# Editing an antibody against the UPF0125 protein SOFFGTOCOR_0301

A leucine on a short helical stretch of the target is met by side chains from both antibody chains. Around it lie another helix, strands and loops. The target is the UPF0125 protein SOFFGTOCOR_0301 from Enterobacterales, possibly just one domain of it, and the binder is an antibody Fv. Every structure and effect on binding here comes from computation, not experiment.

Target: MLYMFNIKIAYAIPEKQFLLTINTAEGSTVKEAIIASGILLLRNEINLNINKVGIYNRLAKLTDILQDGDRVEIYRKLLFTPKDFFLKNLKKIKTMK

Starting binder: VH: EVQLVESGPSLVKPSQTLSLTCSVTGDSITSSYLNWIRKFPGNKLEFMGYIYGSGIFYYKPSLKSRISITRDTSKNQYFLQLNSVTAEDTATYYCARLPDTISINSELTVYWGQGTSVTVSS VL: DIQMTQTTSSLSASLGDGITISCRASQDIKNLLNWYQQKPDGTVKLLIYYASKLSSGVPSRFSGSGSGTDYSLTISNLEQEDIATYFCQQYVLLLWTFGGGTKLEIK

Computed backbone of the complex, before any changes:
Amino acid sequence: MLYMFNIKIAYAIPEKQFLLTINTAEGSTVKEAIIASGILLLRNEINLNINKVGIYNRLAKLTDILQDGDRVEIYRKLLFTPKDFFLKNLKKIKTMK
Amino acid sequence: EVQLVESGPSLVKPSQTLSLTCSVTGDSITSSYLNWIRKFPGNKLEFMGYIYGSGIFYYKPSLKSRISITRDTSKNQYFLQLNSVTAEDTATYYCARLPDTISINSELTVYWGQGTSVTVSS
Amino acid sequence: DIQMTQTTSSLSASLGDGITISCRASQDIKNLLNWYQQKPDGTVKLLIYYASKLSSGVPSRFSGSGSGTDYSLTISNLEQEDIATYFCQQYVLLLWTFGGGTKLEIK
Repeated sequence: MLYMFNIKIAYAIPEKQFLLTINTAEGSTVKEAIIASGILLLRNEINLNINKVGIYNRLAKLTDILQDGDRVEIYRKLLFTPKDFFLKNLKKIKTMK
Repeated sequence: EVQLVESGPSLVKPSQTLSLTCSVTGDSITSSYLNWIRKFPGNKLEFMGYIYGSGIFYYKPSLKSRISITRDTSKNQYFLQLNSVTAEDTATYYCARLPDTISINSELTVYWGQGTSVTVSS
Repeated sequence: DIQMTQTTSSLSASLGDGITISCRASQDIKNLLNWYQQKPDGTVKLLIYYASKLSSGVPSRFSGSGSGTDYSLTISNLEQEDIATYFCQQYVLLLWTFGGGTKLEIK
């Protein structure tokens, strides 16, 4: 009997939040789960070479192996002009753990 | 040239398990999507589910209790099992392959097999 | 579950005509829509992806349009080889659903 993991994929922007559920076998990676969720086709501003990812508010690597019940988080990238970045206080950047 | 060929029995008795194979030639299956679709007598198409990557899968909720989609990368094959079949599972079964890289800025390629007809009858 | 509706189940047209097949989604699908041709021999071919982009090798007389919930396939200058059933299919989150299909016959 194969173990089936239930994995959540989360992505939030100021006006909307996405929470998707996928099933996976043991041994699947963070990257595979994000790709399989279809979120990259739905939100084409996401670039996994730029957007950081995490599990439970901790930074993770795309190659990390998932465990059942993991919530993978895609952090939005900094979309600031230099002025906006300077004005927004570095605390927002630090909350992307 | 990528080609997909479905194979398996053409007749299955009610309550038994339908087992089909999708054989892929012309490319490796290590990092692609494989979808199973069936066409009922009336030409209605139903997506059954997919398998991707190392074993990520989705099963249509109405089939979830009866379906299994698996693969063997050394044989370059995908498999469909559908348990406890009835006459309502009579259909032509297709496999269809997507590339692992899908974006709105690149061409989407989808390769379908020719289909294999399955009748569920005593 | 995103439902796809093709209200026209069959069409009959003459060689050289143009036709349009409509497809409606139950919710916004963000142009994540394919059009397929299934020939009488069972062969399935992708014609249009992302609502309006022509697949390689498909004649330019095929075109797709629409957005949101309403989409169309247009075939101009119909040829005998266009005898087929045409399906729309959405792929939001890579979870496929199909329209009921439109069978095209050419007189």

Numbering runs sequentially along each chain, and binder residues are marked heavy or light. Initially, heavy CDR-H2 lies against target N23, T24, S28 and the helix bearing E32, I35 and A36, while CDR-H3 and the light chain gather around target L41. Each mutant is compared with the incumbent, the best design so far.

## Mutant 1

Q: Does light L93P help, hurt or make no difference?

A: It hurts predicted binding. Light L93, in CDR-L3, rests against target L20 and G38, and the mutant has no reliable pose. Proline probably shortens that greasy reach and constrains the loop.

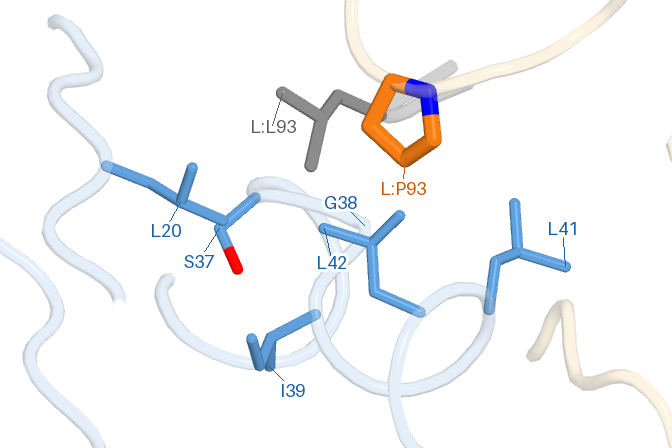
Light L93P near target L20, G38 and L41, with the old side chain gray, the new one orange and target residues blue. Dashes in these pictures mark polar contacts in a single prediction; a bond that most other predictions lack is treated as absent in the text.

## Mutant 2

Q: Should we worry about light W96T?

A: Yes, binding is predicted to worsen greatly. Light W96 has no steady target contact, so contacts cannot explain why the pose becomes uncertain. Its large ring may support the loops from within.

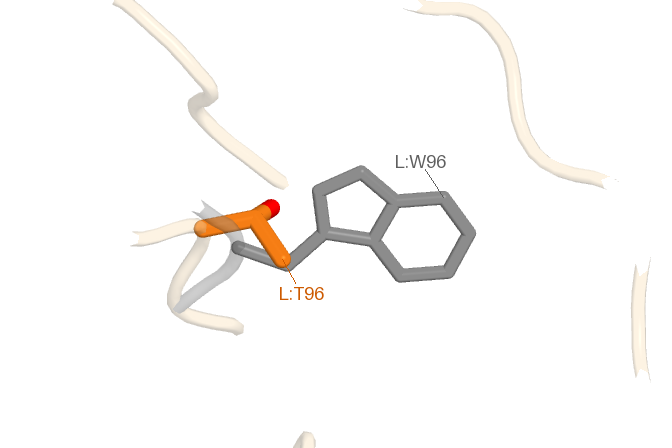
Light W96T laid onto the incumbent's pose, with no target residue close enough to draw.

## Mutant 3

Q: Do heavy Y50I, I56V and S103T together weaken or strengthen the grip?

A: They weaken the modelled grip severely, leaving no trustworthy pose. In the incumbent, heavy Y50 hydrogen-bonds to target A36's backbone, heavy I56 nestles among target T24, S28, E32 and A36, and heavy S103 grazes target L41. Losing a hydroxyl or trimming a snug side chain could each matter.

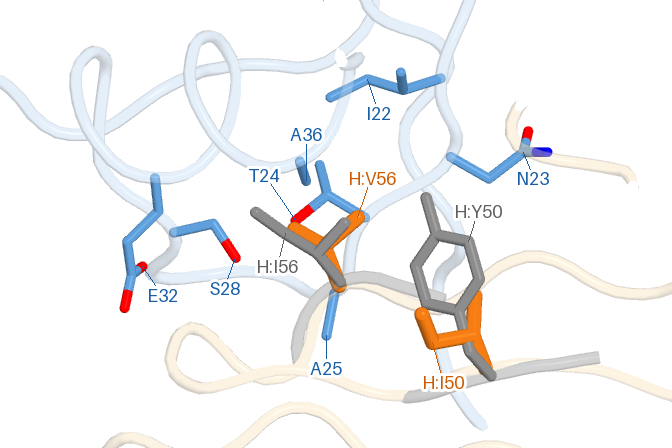
Heavy I56V and Y50I laid onto the incumbent's pose, near target T24, S28, E32 and A36.

## Mutant 4

Q: How would you rate heavy S54Q with light L93D and L94Y?

A: The set hurts badly in the prediction, and the binder cannot be placed with confidence. Heavy S54 had hydrogen-bonded to target S28 and E32, while the two light-chain leucines covered target L20, G38 and L41. Aspartate seems ill suited to that nonpolar patch, but no edit is isolated.

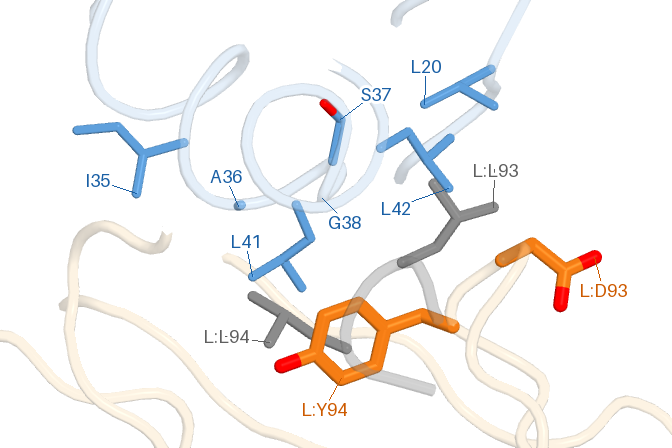
Light L94Y and L93D near target L20, G38 and L41.

## Mutant 5

Q: Might light Y91L wreck binding?

A: No, it is predicted to enhance it, and the edit is carried forward. Like the tyrosine, the new CDR-L3 leucine touches target L41, and light Y50 now joins in. A smaller, wholly nonpolar side chain may let its neighbors close around the target leucine.

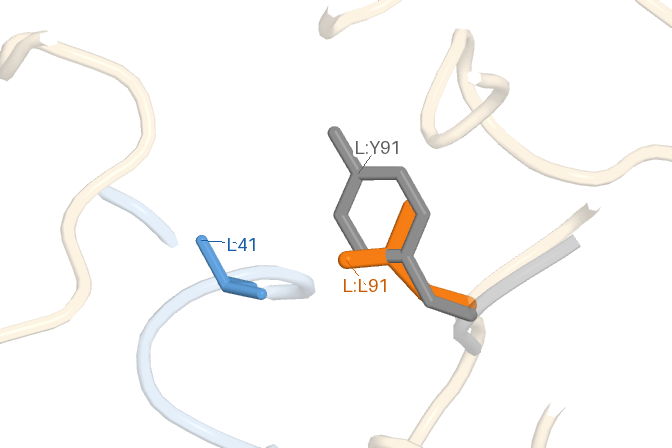
Light Y91L beside target L41.

## Mutant 6

Q: Does heavy G55S loosen or tighten the hold?

A: It loosens the predicted hold. Heavy G55, in CDR-H2, only brushes target T24, A25 and S28, whereas serine forms hydrogen bonds with all three. But neighboring heavy S54 loses its bonds to target S28 and E32. The new bonds apparently do not repay the old.

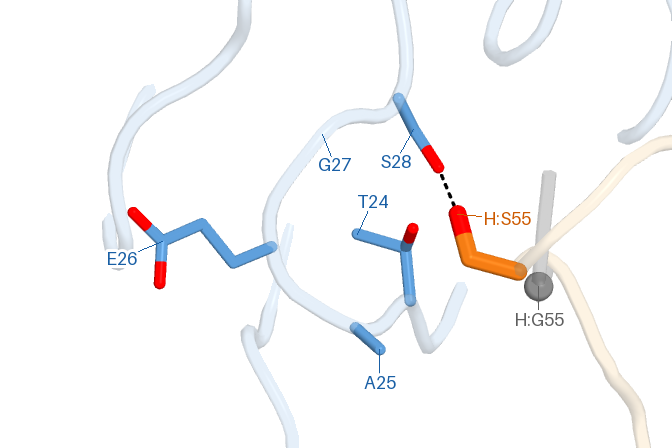
Heavy G55S near target T24, A25 and S28.

## Mutant 7

Q: Is heavy G53D helpful, harmful or neutral?

A: Very harmful to computed binding, with no dependable pose. Heavy G53 just skims target E32. Aspartate would put one negative charge near another, and may strain a turn that suits glycine.

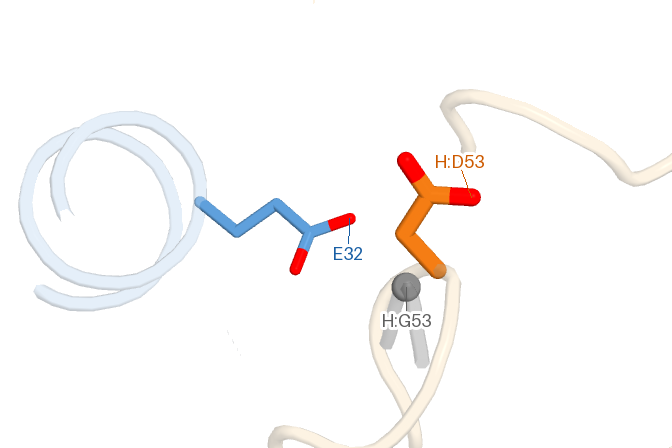
Heavy G53D beside target E32.

## Mutant 8

Q: Is heavy L98E cause for concern?

A: Yes, predicted binding falls sharply and the pose is unresolved. Heavy L98 makes no lasting target contact, so the cause is unclear. A charge at the base of CDR-H3 might disturb the antibody's own packing.

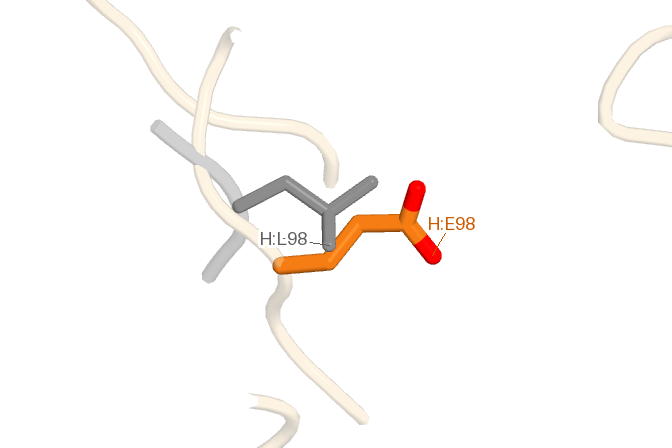
Heavy L98E, with no target residue near enough to show.

## Mutant 9

Q: Do heavy S54L, F57V and I102R weaken or strengthen the grip?

A: They greatly weaken the expected grip, and no convincing pose emerges. The edits remove heavy S54's hydroxyl, shrink the ring lying on target M4, and put a charge where heavy I102 meets target L41. Any of these could be responsible.

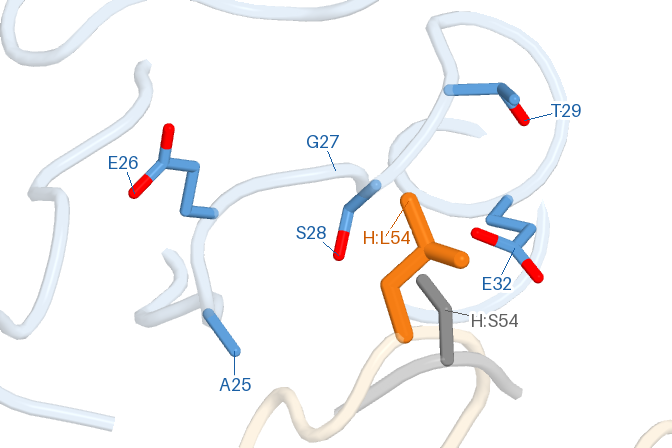
Heavy S54L laid onto the incumbent's pose, near target S28 and E32.

## Mutant 10

Q: Does heavy F57W help, hurt or change nothing?

A: It hurts predicted binding greatly. Heavy F57 leans on target M4 and pairs backbone to backbone with target N23, but the mutant's placement is uncertain. The larger ring may not fit while that pairing holds.

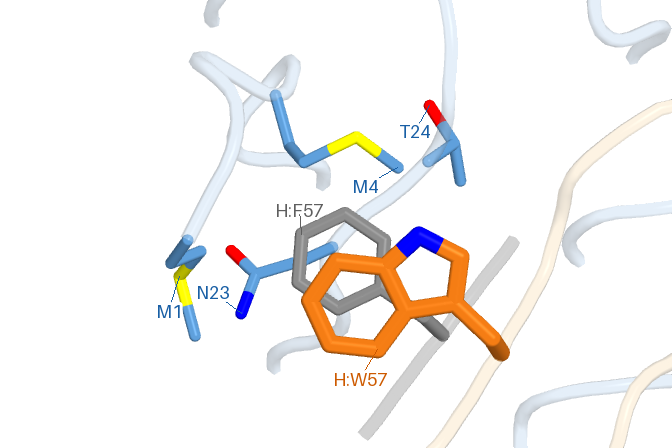
Heavy F57W near target M4, N23 and T24.

## Mutant 11

Q: Should we fear heavy Y33N, Y52L and D100N?

A: Yes, modelled binding is far worse, without a credible pose. In the incumbent, heavy Y33 hydrogen-bonds to the backbone of target I35 and A36, heavy Y52 covers target E32, I35 and A36, and heavy D100 is barely involved. Removing both rings probably uncovers the helix, though blame cannot be divided.

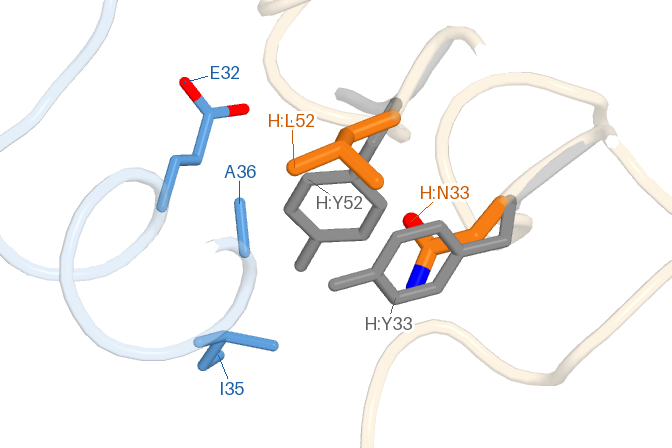
Heavy Y52L and Y33N laid onto the incumbent's pose, near target E32, I35 and A36.

## Mutant 12

Q: Does heavy I102W make the grip weaker or stronger?

A: Weaker, the prediction says. This CDR-H3 position leaves target L41 for target K31, I35, L48 and L62, and heavy I104 loses target N44. The bulky ring reaches more residues, but perhaps displaces the loop to do so.

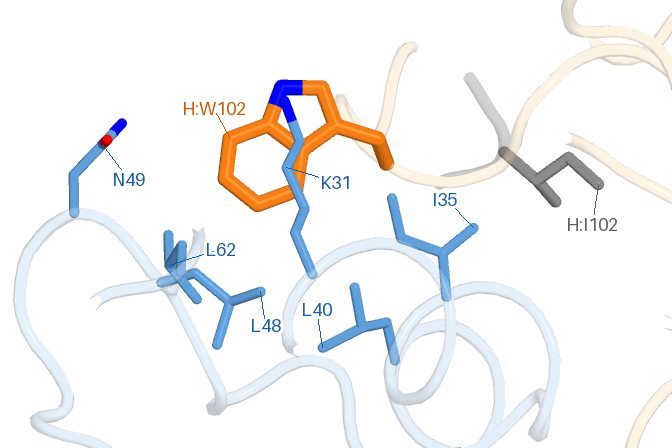
Heavy I102W near target K31, I35, L48 and L62, with the old binder laid onto the new pose.

## Mutant 13

Q: How would you rate heavy Y33F?

A: It helps predicted binding greatly and joins the incumbent. This CDR-H1 ring gives up its hydrogen bonds to the backbone of target I35 and A36 and packs against those residues instead, while light L94 loses target G38. Burying a hydroxyl means stripping away water, and those bonds may not have covered the cost.

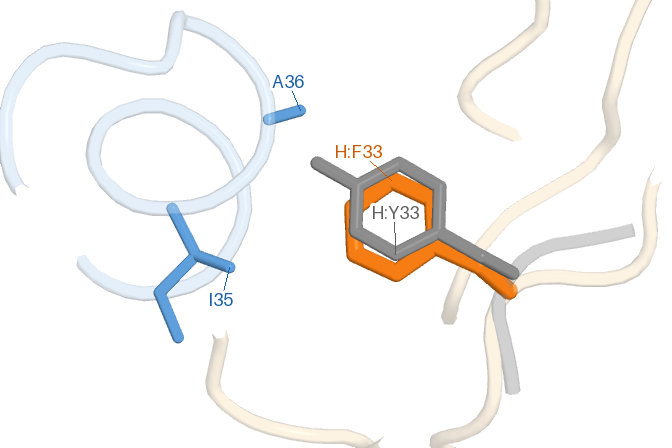
Heavy Y33F beside target I35 and A36.

## Mutant 14

Q: Could heavy T101P and I104L, with light L93G, spoil binding?

A: Yes, it is predicted to suffer heavily, and no firm pose remains. Heavy T101 scarcely reached target I35, but heavy I104 bonded to target L40's backbone and touched target L41 and N44. Light L93 rested on target L20. A reshaped CDR-H3 or the missing leucine could explain the loss.

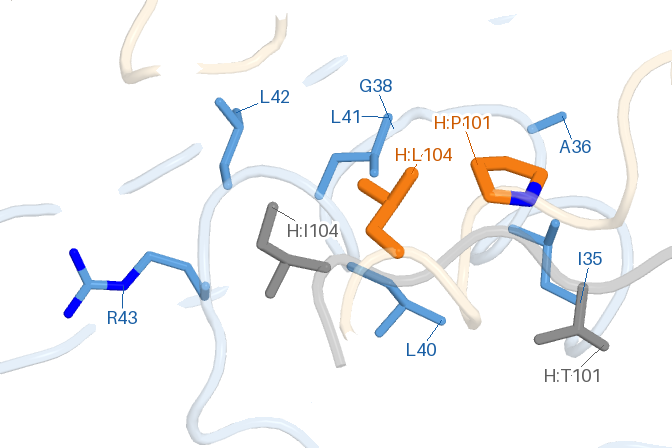
Heavy I104L and T101P laid onto the incumbent's pose, near target I35, L40 and L41.

## Mutant 15

Q: Do heavy S32Y and I102L, with light L94F, weaken or strengthen the grip?

A: They strengthen the modelled grip, and all are carried forward. Light F94 keeps target A36 and L41 and adds G38. Heavy position 102 shifts from target L41 to I35, and heavy position 32 still lacks steady contact.

Elsewhere, heavy G55 and F57 gain backbone bonds to target A25 and N23, and heavy I56 reaches target I22. Heavy S54 loses its bond to target S28, and heavy I104 releases target L40 and L41. Broader packing and backbone pairing may outweigh these losses, but no single edit can claim the gain.

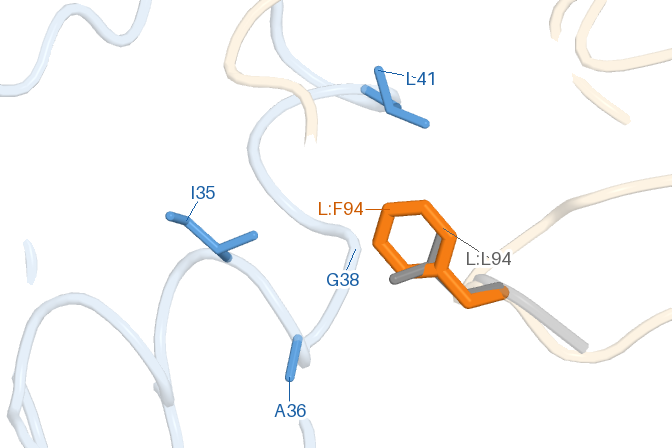
Light L94F near target A36, G38 and L41.

## Mutant 16

Q: Does heavy G55T help, hurt or leave things alone?

A: It hurts computed binding. Threonine keeps the backbone bond to target A25, loses that to T24, and adds contacts with G27 and S28. Heavy F57 unpairs from target N23, and heavy S54 again loses its bonds to target E32. Like serine, threonine seems to push this loop out of place.

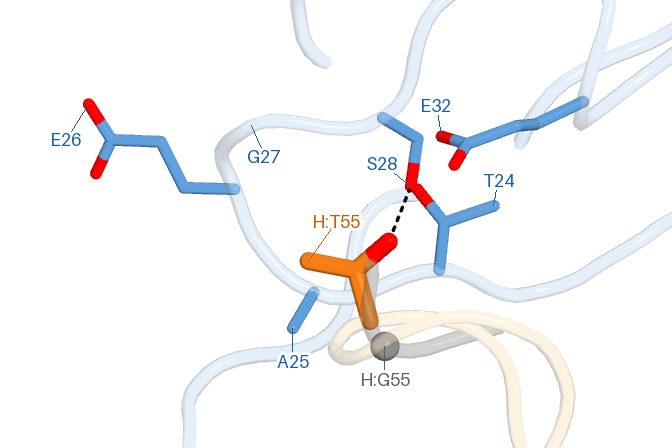
Heavy G55T near target T24, A25, S28 and E32.

## The overall best design

Mutant 15 carries heavy S32Y, Y33F and I102L with light Y91L and L94F. It is predicted to bind far better than the start, with a confidently modelled interface.

Final binder: VH: EVQLVESGPSLVKPSQTLSLTCSVTGDSITSYFLNWIRKFPGNKLEFMGYIYGSGIFYYKPSLKSRISITRDTSKNQYFLQLNSVTAEDTATYYCARLPDTLSINSELTVYWGQGTSVTVSS VL: DIQMTQTTSSLSASLGDGITISCRASQDIKNLLNWYQQKPDGTVKLLIYYASKLSSGVPSRFSGSGSGTDYSLTISNLEQEDIATYFCQQLVLFLWTFGGGTKLEIK

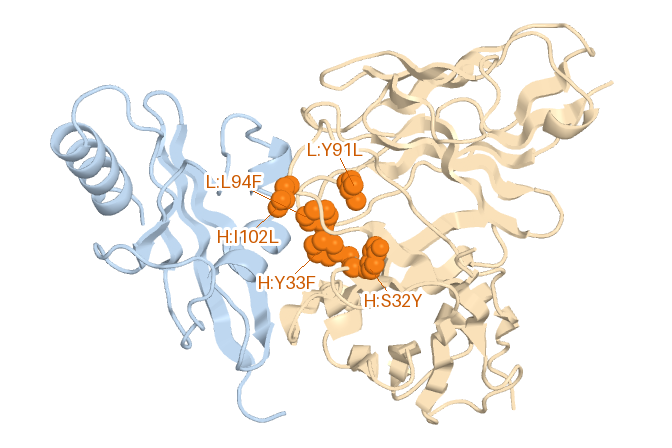
The final complex, with the target pale blue, the binder pale orange and side chains that differ from the start as orange spheres.

## What this target wants

The predictions favor nonpolar cover for target I35 and A36: phenylalanine at heavy 33, alongside heavy Y52 and L102. They favor hydrophobic side chains around target L20, G38 and L41, supplied by light L32, L93 and F94, and prefer leucine to tyrosine at light 91.

In CDR-H2, they favor glycines at heavy 53 and 55, a small hydrogen-bonding S54 facing target E32, and heavy I56 and F57 lying along target I22 to T24 with backbone pairing intact.

They disfavor tryptophan at heavy 57 or 102, proline at light 93, an acid at heavy 53 or 98, and shrinking light W96 to threonine. Extra contacts can accompany weaker predicted binding, and residues with no steady target contact can still matter.